# Edits to a nanobody against a Cyanophyceae carrier domain-containing protein

Target, a carrier domain-containing protein from Cyanophyceae: MDNFTIKEIESWLVSQLAEYLKVNSGEIEVSEPFARYIMDSSVAVSLTEKLGKWLGVELEPTLFWEYPTIAQVAQYLESFDCNLEDFAF

Starting nanobody (both chains numbered sequentially): QVQLVESGGGLVQAGGSLRLSCAVSGRTFRLIDMGWFRQAPGKEREFVAGIRLSSGTTYVADSAKGRFTISRDNAKNSVYLQMDSLKPEDTALYYCAATNRISPYIDTPTSYYSYWGQGTQVTVSS

Predicted complex (target, then binder):
Amino acid sequence: MDNFTIKEIESWLVSQLAEYLKVNSGEIEVSEPFARYIMDSSVAVSLTEKLGKWLGVELEPTLFWEYPTIAQVAQYLESFDCNLEDFAF
Amino acid sequence: QVQLVESGGGLVQAGGSLRLSCAVSGRTFRLIDMGWFRQAPGKEREFVAGIRLSSGTTYVADSAKGRFTISRDNAKNSVYLQMDSLKPEDTALYYCAATNRISPYIDTPTSYYSYWGQGTQVTVSS
Repeated sequence: MDNFTIKEIESWLVSQLAEYLKVNSGEIEVSEPFARYIMDSSVAVSLTEKLGKWLGVELEPTLFWEYPTIAQVAQYLESFDCNLEDFAF
Repeated sequence: QVQLVESGGGLVQAGGSLRLSCAVSGRTFRLIDMGWFRQAPGKEREFVAGIRLSSGTTYVADSAKGRFTISRDNAKNSVYLQMDSLKPEDTALYYCAATNRISPYIDTPTSYYSYWGQGTQVTVSS
């Protein structure tokens, strides 16, 4: 898994949320609270699990309540900036 | 799955030094932190030192400050514990540990770390 940047995390989350809501990606704003888009907690937990799988990490299931916008989630996760290139395999 | 293999333990006189190594292999996920723990006979496993792999930021338990240094070598997929000024009370089985959890809080260091090596024995004689 490559380095993840704020932009990459934001783009991934925008894509996932747009697909879930069946809207264009342009209708998703990274600064809007998830509560505007995500209707129930089971979807938020599922999205957290998908995000963790994509990033190769274990995420707390309360992530989207603690960081309620795509931008805030991306900033938080980028602060753990851990990629496979830091350890050579 | 991820494998952690410790080496470098042994018998050393008080005041001496040892360097422990932990080689990482087989991982299919990101590692966030790595650390060293120790367990003396009849005692609970205790945190010794940790390193955030992304930044290289280190944290050393009070009992080891000024004497132990944790470091990493990314090219060798390895983390090290340099132990100087060893005391008999440092005698323990030393474990390498790793985690792929992203968490802002560490309530108990042992519960934060999910992956463990088999341990390497350090014995400090007086």

All structures and binding outcomes below were predicted, and none was measured.

## Histidine in place of Pro104

Histidine in place of Pro104, in the binder's CDR3, improved predicted binding over the starting design. Proline had only grazed target Tyr76, whereas histidine also reached target Glu66 and Tyr67, though lightly. A polar ring may suit this acidic and aromatic patch, but the pose also shifted, costing contacts with target Phe87 and Ala88. This variant became the running best.

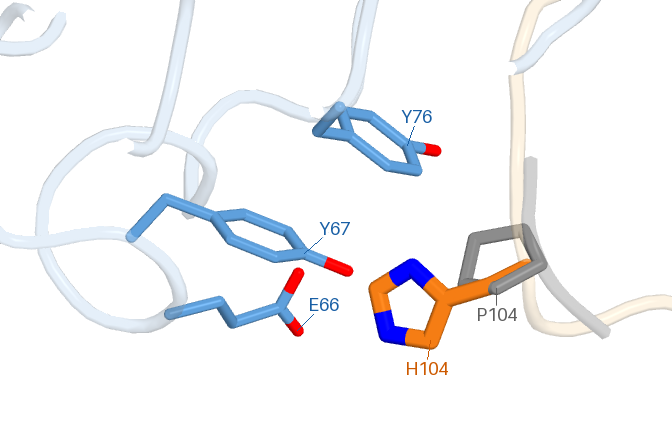
Histidine (orange) in place of binder Pro104 (gray), with target Glu66, Tyr67 and Tyr76 (blue). Each close-up shows one of several predicted models, with close polar atoms joined by dashes; a bond that most other predictions lack is treated as absent in the text.

## Glycine in place of Pro109

Glycine in place of CDR3 Pro109 seemed to help modelled binding and was carried forward. Neither residue made steady contact with the target, so added loop flexibility may have acted indirectly. In the shifted pose, binder Arg30 gained a salt bridge to target Asp81, and binder Ser54 engaged target Ser79 and Phe80. Binder Arg101 and Ser103 lost their bonds to target Glu60.

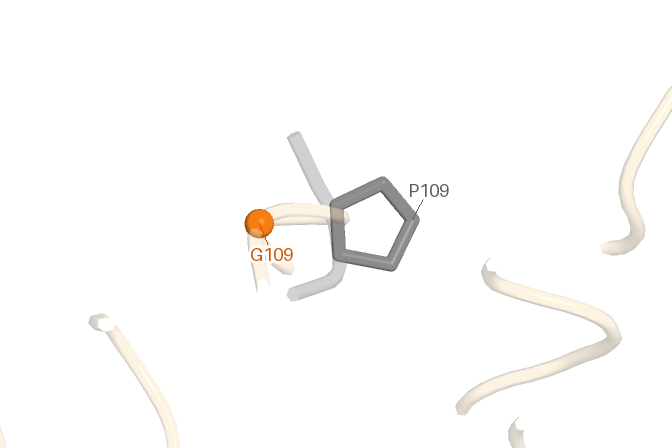
Glycine in place of binder Pro109, with no target residue near enough to draw.

## Tryptophan in place of Gly26 and serine in place of Phe29

In silico, affinity with tryptophan in place of Gly26 and serine in place of Phe29, both in CDR1, improved over the running best. Tryptophan brushed target Phe89, where glycine had no steady contact. Serine retained phenylalanine's light touch on target Gly56 and added one on Met1, while binder Leu31 settled against target Leu84. Both edits were kept, although this variant alone could not separate their effects.

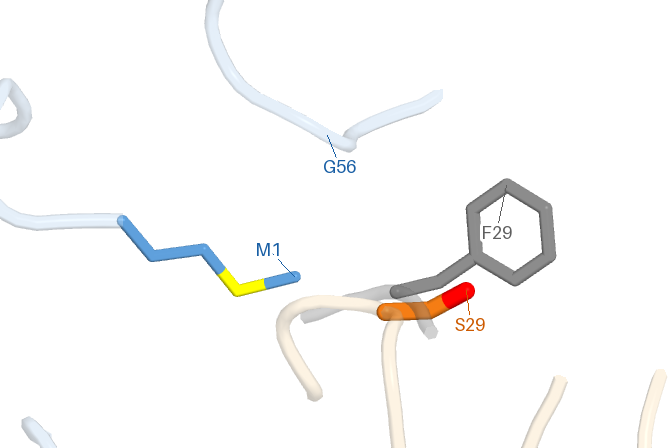
Serine in place of binder Phe29, with target Met1 and Gly56.

## Histidine in place of Arg52

With histidine in place of CDR2 Arg52, the binder was predicted to hold the target far less firmly. Arginine had lain against target Phe80, but histidine, perhaps too short, found no steady partner. Binder Arg30 also lost contacts with target Met1 and Asn3. The edit was dropped.

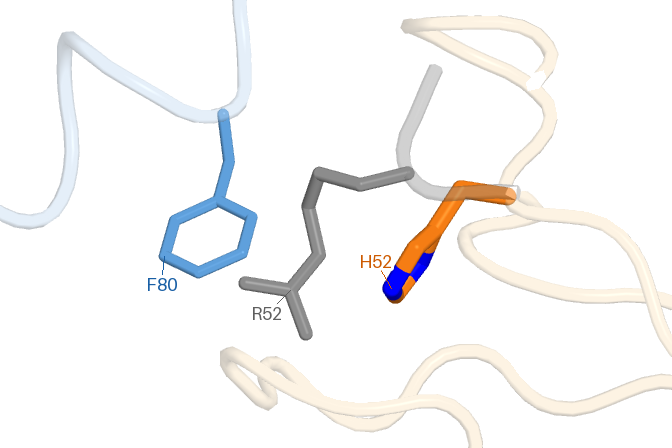
Histidine in place of binder Arg52, with target Phe80.

## Tyrosine in place of Thr28

The variant with tyrosine in place of CDR1 Thr28 was expected to bind less tightly than the running best and was discarded. Threonine had skimmed target Met1, and the bulkier ring added only a glancing contact with target Gly56. Binder Leu31 meanwhile lost its packing against target Leu84, which may have contributed.

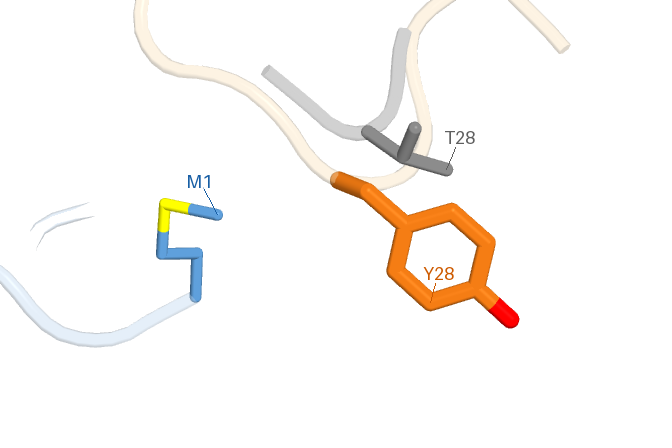
Tyrosine in place of binder Thr28, with target Met1.

## Threonine in place of Ser103

Given threonine in place of CDR3 Ser103, computed affinity essentially stayed put. Both small hydroxyl residues lightly touched target Tyr76 and Phe80, and threonine also grazed target Glu60. The extra methyl group was apparently tolerated without benefit, and serine remained.

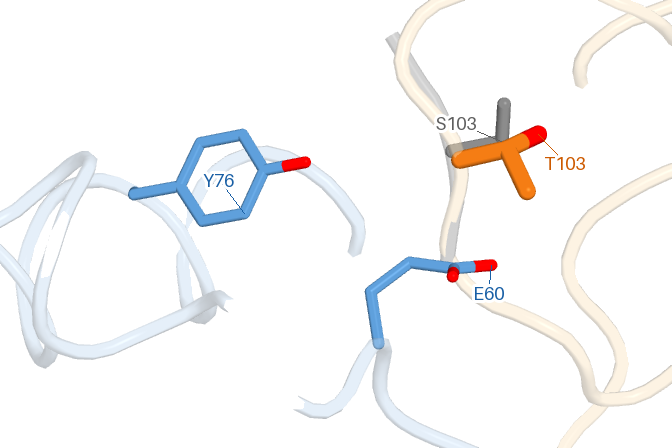
Threonine in place of binder Ser103, with target Glu60 and Tyr76.

## Glycine in place of Trp26

In terms of predicted binding, the variant with glycine in place of CDR1 Trp26 was about unchanged. The faint contact with target Phe89 vanished, while binder Met34 and Leu53 gained packing against target Phe87. This reversion suggested that Ser29 accounted for most of the earlier paired gain. Binder Leu31 again left target Leu84, so that contact appeared dispensable and was a weak explanation for the Tyr28 result. The running best retained Trp26.

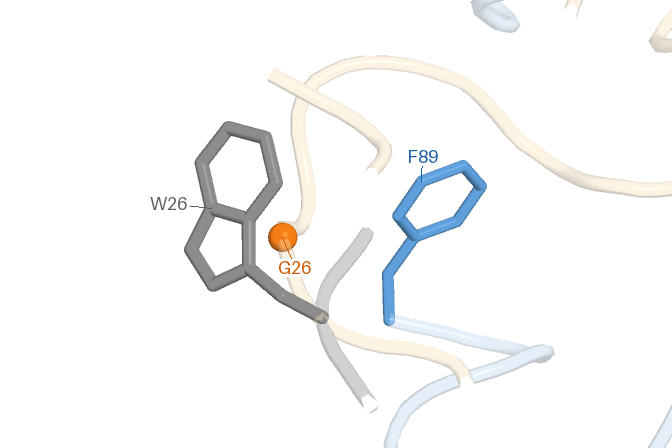
Glycine in place of binder Trp26, with target Phe89.

## Tyrosine in place of Ile102

Tyrosine in place of CDR3 Ile102 seemed to hurt modelled binding severely and was rejected. Isoleucine had nestled among target Val57, Leu59, Tyr76, Leu77 and Phe80, with a main-chain hydrogen bond to Glu58. The variant could not be placed reliably on the target, possibly because this hydrophobic pocket could not accommodate a large, hydroxyl-bearing ring.

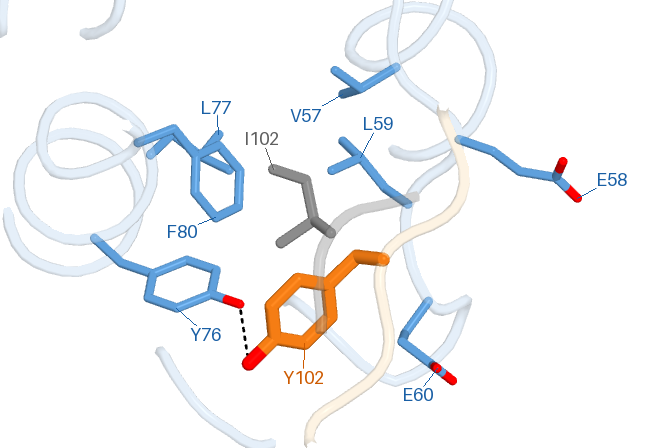
Tyrosine in place of binder Ile102, with target Val57, Leu59, Tyr76, Leu77 and Phe80.

## Phenylalanine in place of Leu53

In silico, affinity with phenylalanine in place of CDR2 Leu53 declined relative to the running best. Leucine had rested on target Cys82, whereas the ring met target Phe87 instead. Hydrogen bonds from binder Ser54 to target Ser79 and from binder Arg30 to target Asn3 were lost as others formed, suggesting that the ring unsettled its surroundings. Leucine was retained.

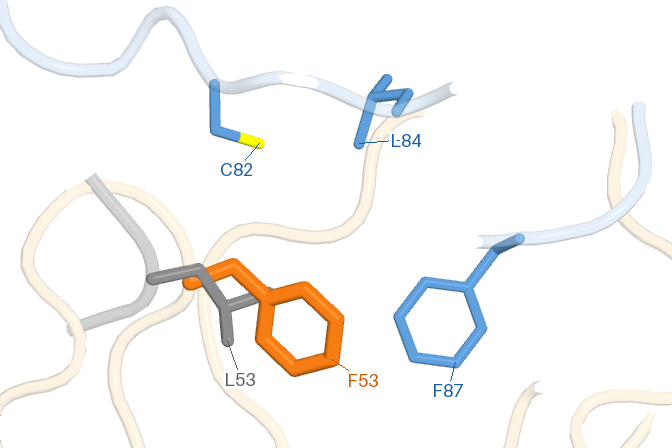
Phenylalanine in place of binder Leu53, with target Cys82, Leu84 and Phe87.

## Phenylalanine in place of both Arg30 and Arg52

With phenylalanine in place of both CDR1 Arg30 and CDR2 Arg52, the modelled binder held the target far less firmly. Arg30 had packed against target Met1, Phe4 and Val57, hydrogen-bonded to Asn3 and the backbones of Leu55 and Gly56, and paired with Asp81. Arg52 had leaned on target Phe80. No dependable pose emerged, perhaps because phenylalanine lacks arginine's charge and side-chain hydrogen-bond donors. Neither edit could be blamed alone, and neither was kept.

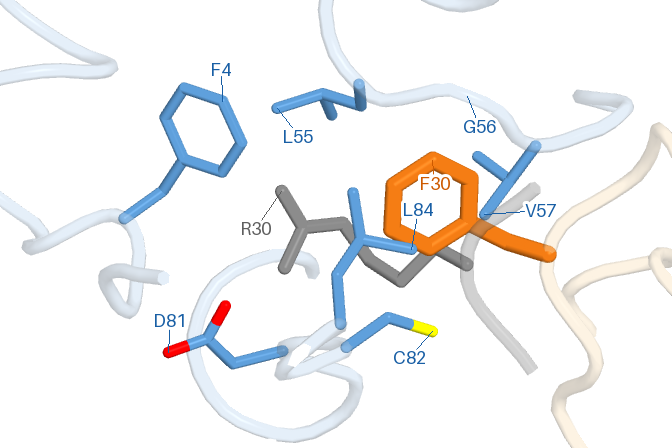
Phenylalanine in place of binder Arg30, with target Phe4, Leu55, Gly56, Val57 and Asp81.

## Asparagine in place of Arg30

The variant with asparagine in place of binder Arg30 was expected to bind less tightly than the running best. Asparagine preserved the hydrogen bonds to the target's Leu55 and Gly56 backbone but gave up arginine's packing, its bond to target Asn3 and its salt bridge. Length and charge therefore probably mattered, and arginine stayed.

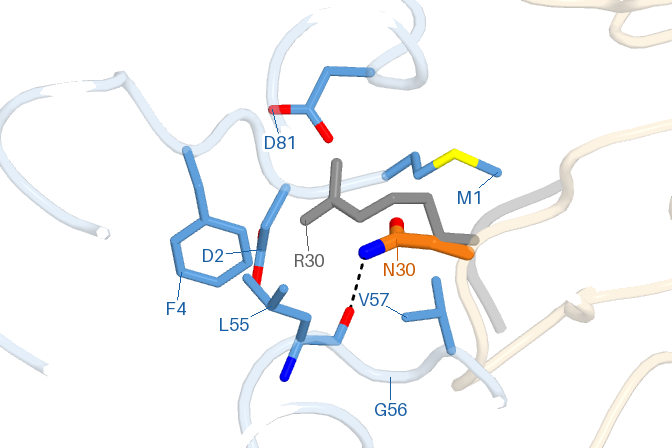
Asparagine in place of binder Arg30, with target Met1, Phe4, Leu55, Gly56, Val57 and Asp81.

## Leucine in place of Arg52

Given leucine in place of binder Arg52, computed affinity decreased sharply, and the edit was dropped. Like histidine, leucine failed to maintain contact with target Phe80, and binder Arg30 lost its interactions with target Met1, Asn3 and Asp81. Hydrophobicity apparently could not substitute for arginine's reach or charge.

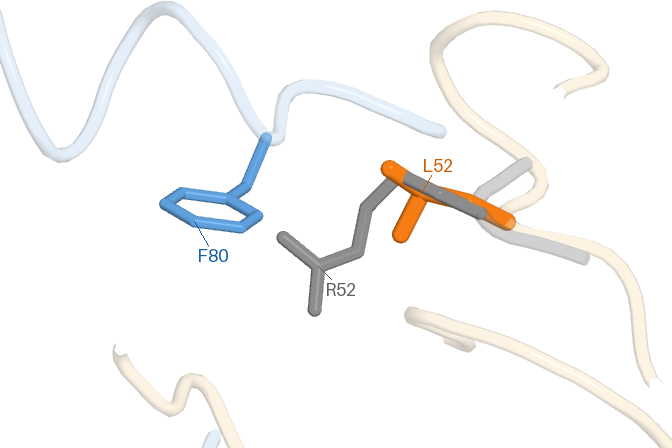
Leucine in place of binder Arg52, with target Phe80.

## Asparagine in place of Thr28 and glycine in place of Ile102

Predicted binding with asparagine in place of binder Thr28 and glycine in place of binder Ile102 was greatly impaired. No reliable pose was obtained. Threonine had merely brushed target Met1, whereas isoleucine had filled the hydrophobic pocket, so emptying the pocket was the likelier cause, although the edits were not separated. Both were discarded.

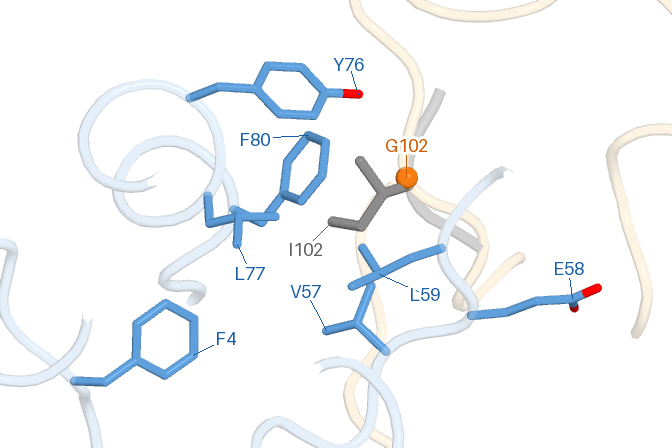
Glycine in place of binder Ile102, with target Val57, Leu59, Tyr76, Leu77 and Phe80.

## Methionine in place of Leu53

Methionine in place of binder Leu53 seemed neutral for modelled binding. Like leucine, it rested against target Cys82, suggesting that a flexible, nonaromatic hydrophobic chain fitted here. Binder Arg30 lost its packing against target Met1 and switched its salt bridge from target Asp81 to Asp2. The running best kept leucine.

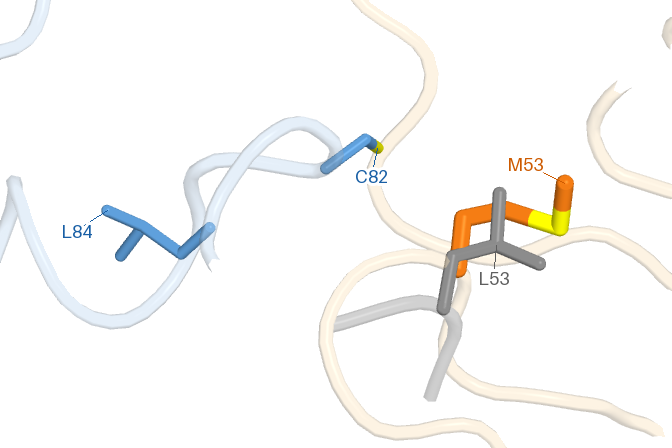
Methionine in place of binder Leu53, with target Cys82 and Leu84.

## Glutamine in place of Leu53 and proline in place of Ser54

In silico, affinity with glutamine in place of Leu53 and proline in place of Ser54, both in CDR2, fell far below that of the running best. Glutamine met target Leu84 rather than Cys82. Proline contacted target Phe80 and Cys82 but, lacking a donor, lost serine's hydrogen bond to the target's Ser79 backbone. Binder Arg52 also came away from target Phe80. The loss could not be assigned to either edit, and both were dropped.

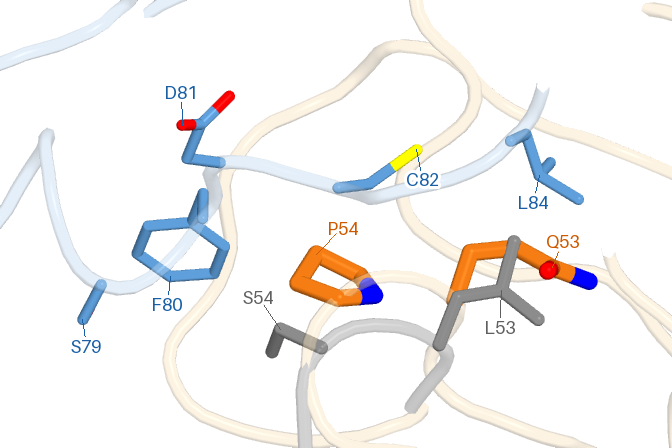
Glutamine and proline in place of binder Leu53 and Ser54, with target Ser79, Phe80, Cys82 and Leu84.

## Threonine in place of Arg30 and valine in place of Arg52

With threonine in place of Arg30 and valine in place of Arg52, the binder was predicted to hold the target far less firmly. Its position was too uncertain to assign contacts. These short, branched side chains probably could not reach target Asp81 and Phe80 as the arginines had, though their separate effects were unresolved. Neither was kept.

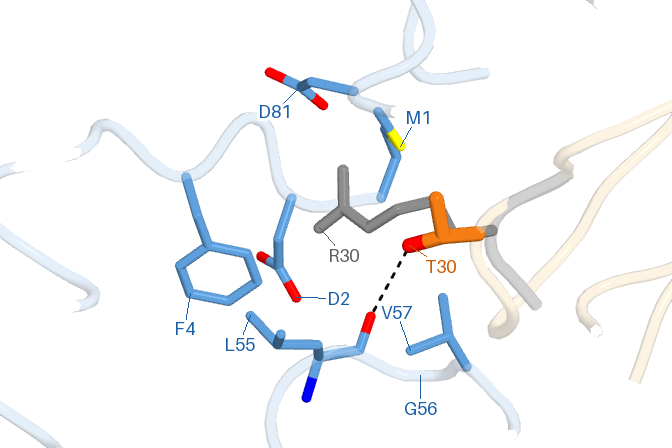
Threonine in place of binder Arg30, with target Met1, Phe4, Leu55, Gly56, Val57 and Asp81.

## The resulting design and the target's preferences

The overall best design carried Trp26, Ser29, His104 and Gly109. Its predicted binding was far better than that of the starting design, and its interface was modelled with moderate confidence.

Final sequence: QVQLVESGGGLVQAGGSLRLSCAVSWRTSRLIDMGWFRQAPGKEREFVAGIRLSSGTTYVADSAKGRFTISRDNAKNSVYLQMDSLKPEDTALYYCAATNRISHYIDTGTSYYSYWGQGTQVTVSS

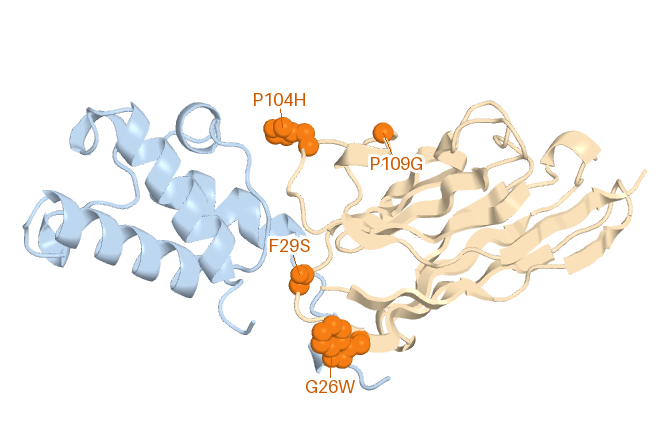
The final complex, with the target pale blue, the binder pale orange and the side chains that differ from the start as orange spheres.

The predictions favored an interface built on binder Arg30, Arg52 and Ile102. Position 102 called for an aliphatic side chain in the pocket formed by target Val57, Leu59, Tyr76, Leu77 and Phe80. Position 30 benefited from a long, positive residue combining packing, hydrogen bonds and a salt bridge, and position 52 from arginine against target Phe80. In support, leucine or methionine at binder position 53 suited target Cys82, and binder Ser54 bonded to the target's Ser79 backbone. In the final model, binder His104 hydrogen-bonded to target Glu66 and lay against Tyr67 and Tyr76. Glycine at binder position 109, and probably serine at 29, helped despite little or no direct contact.

On the binder, the predictions disfavored replacing either arginine, introducing aromatic rings at 28, 53 or 102, and pairing Asn28 with Gly102 or Gln53 with Pro54.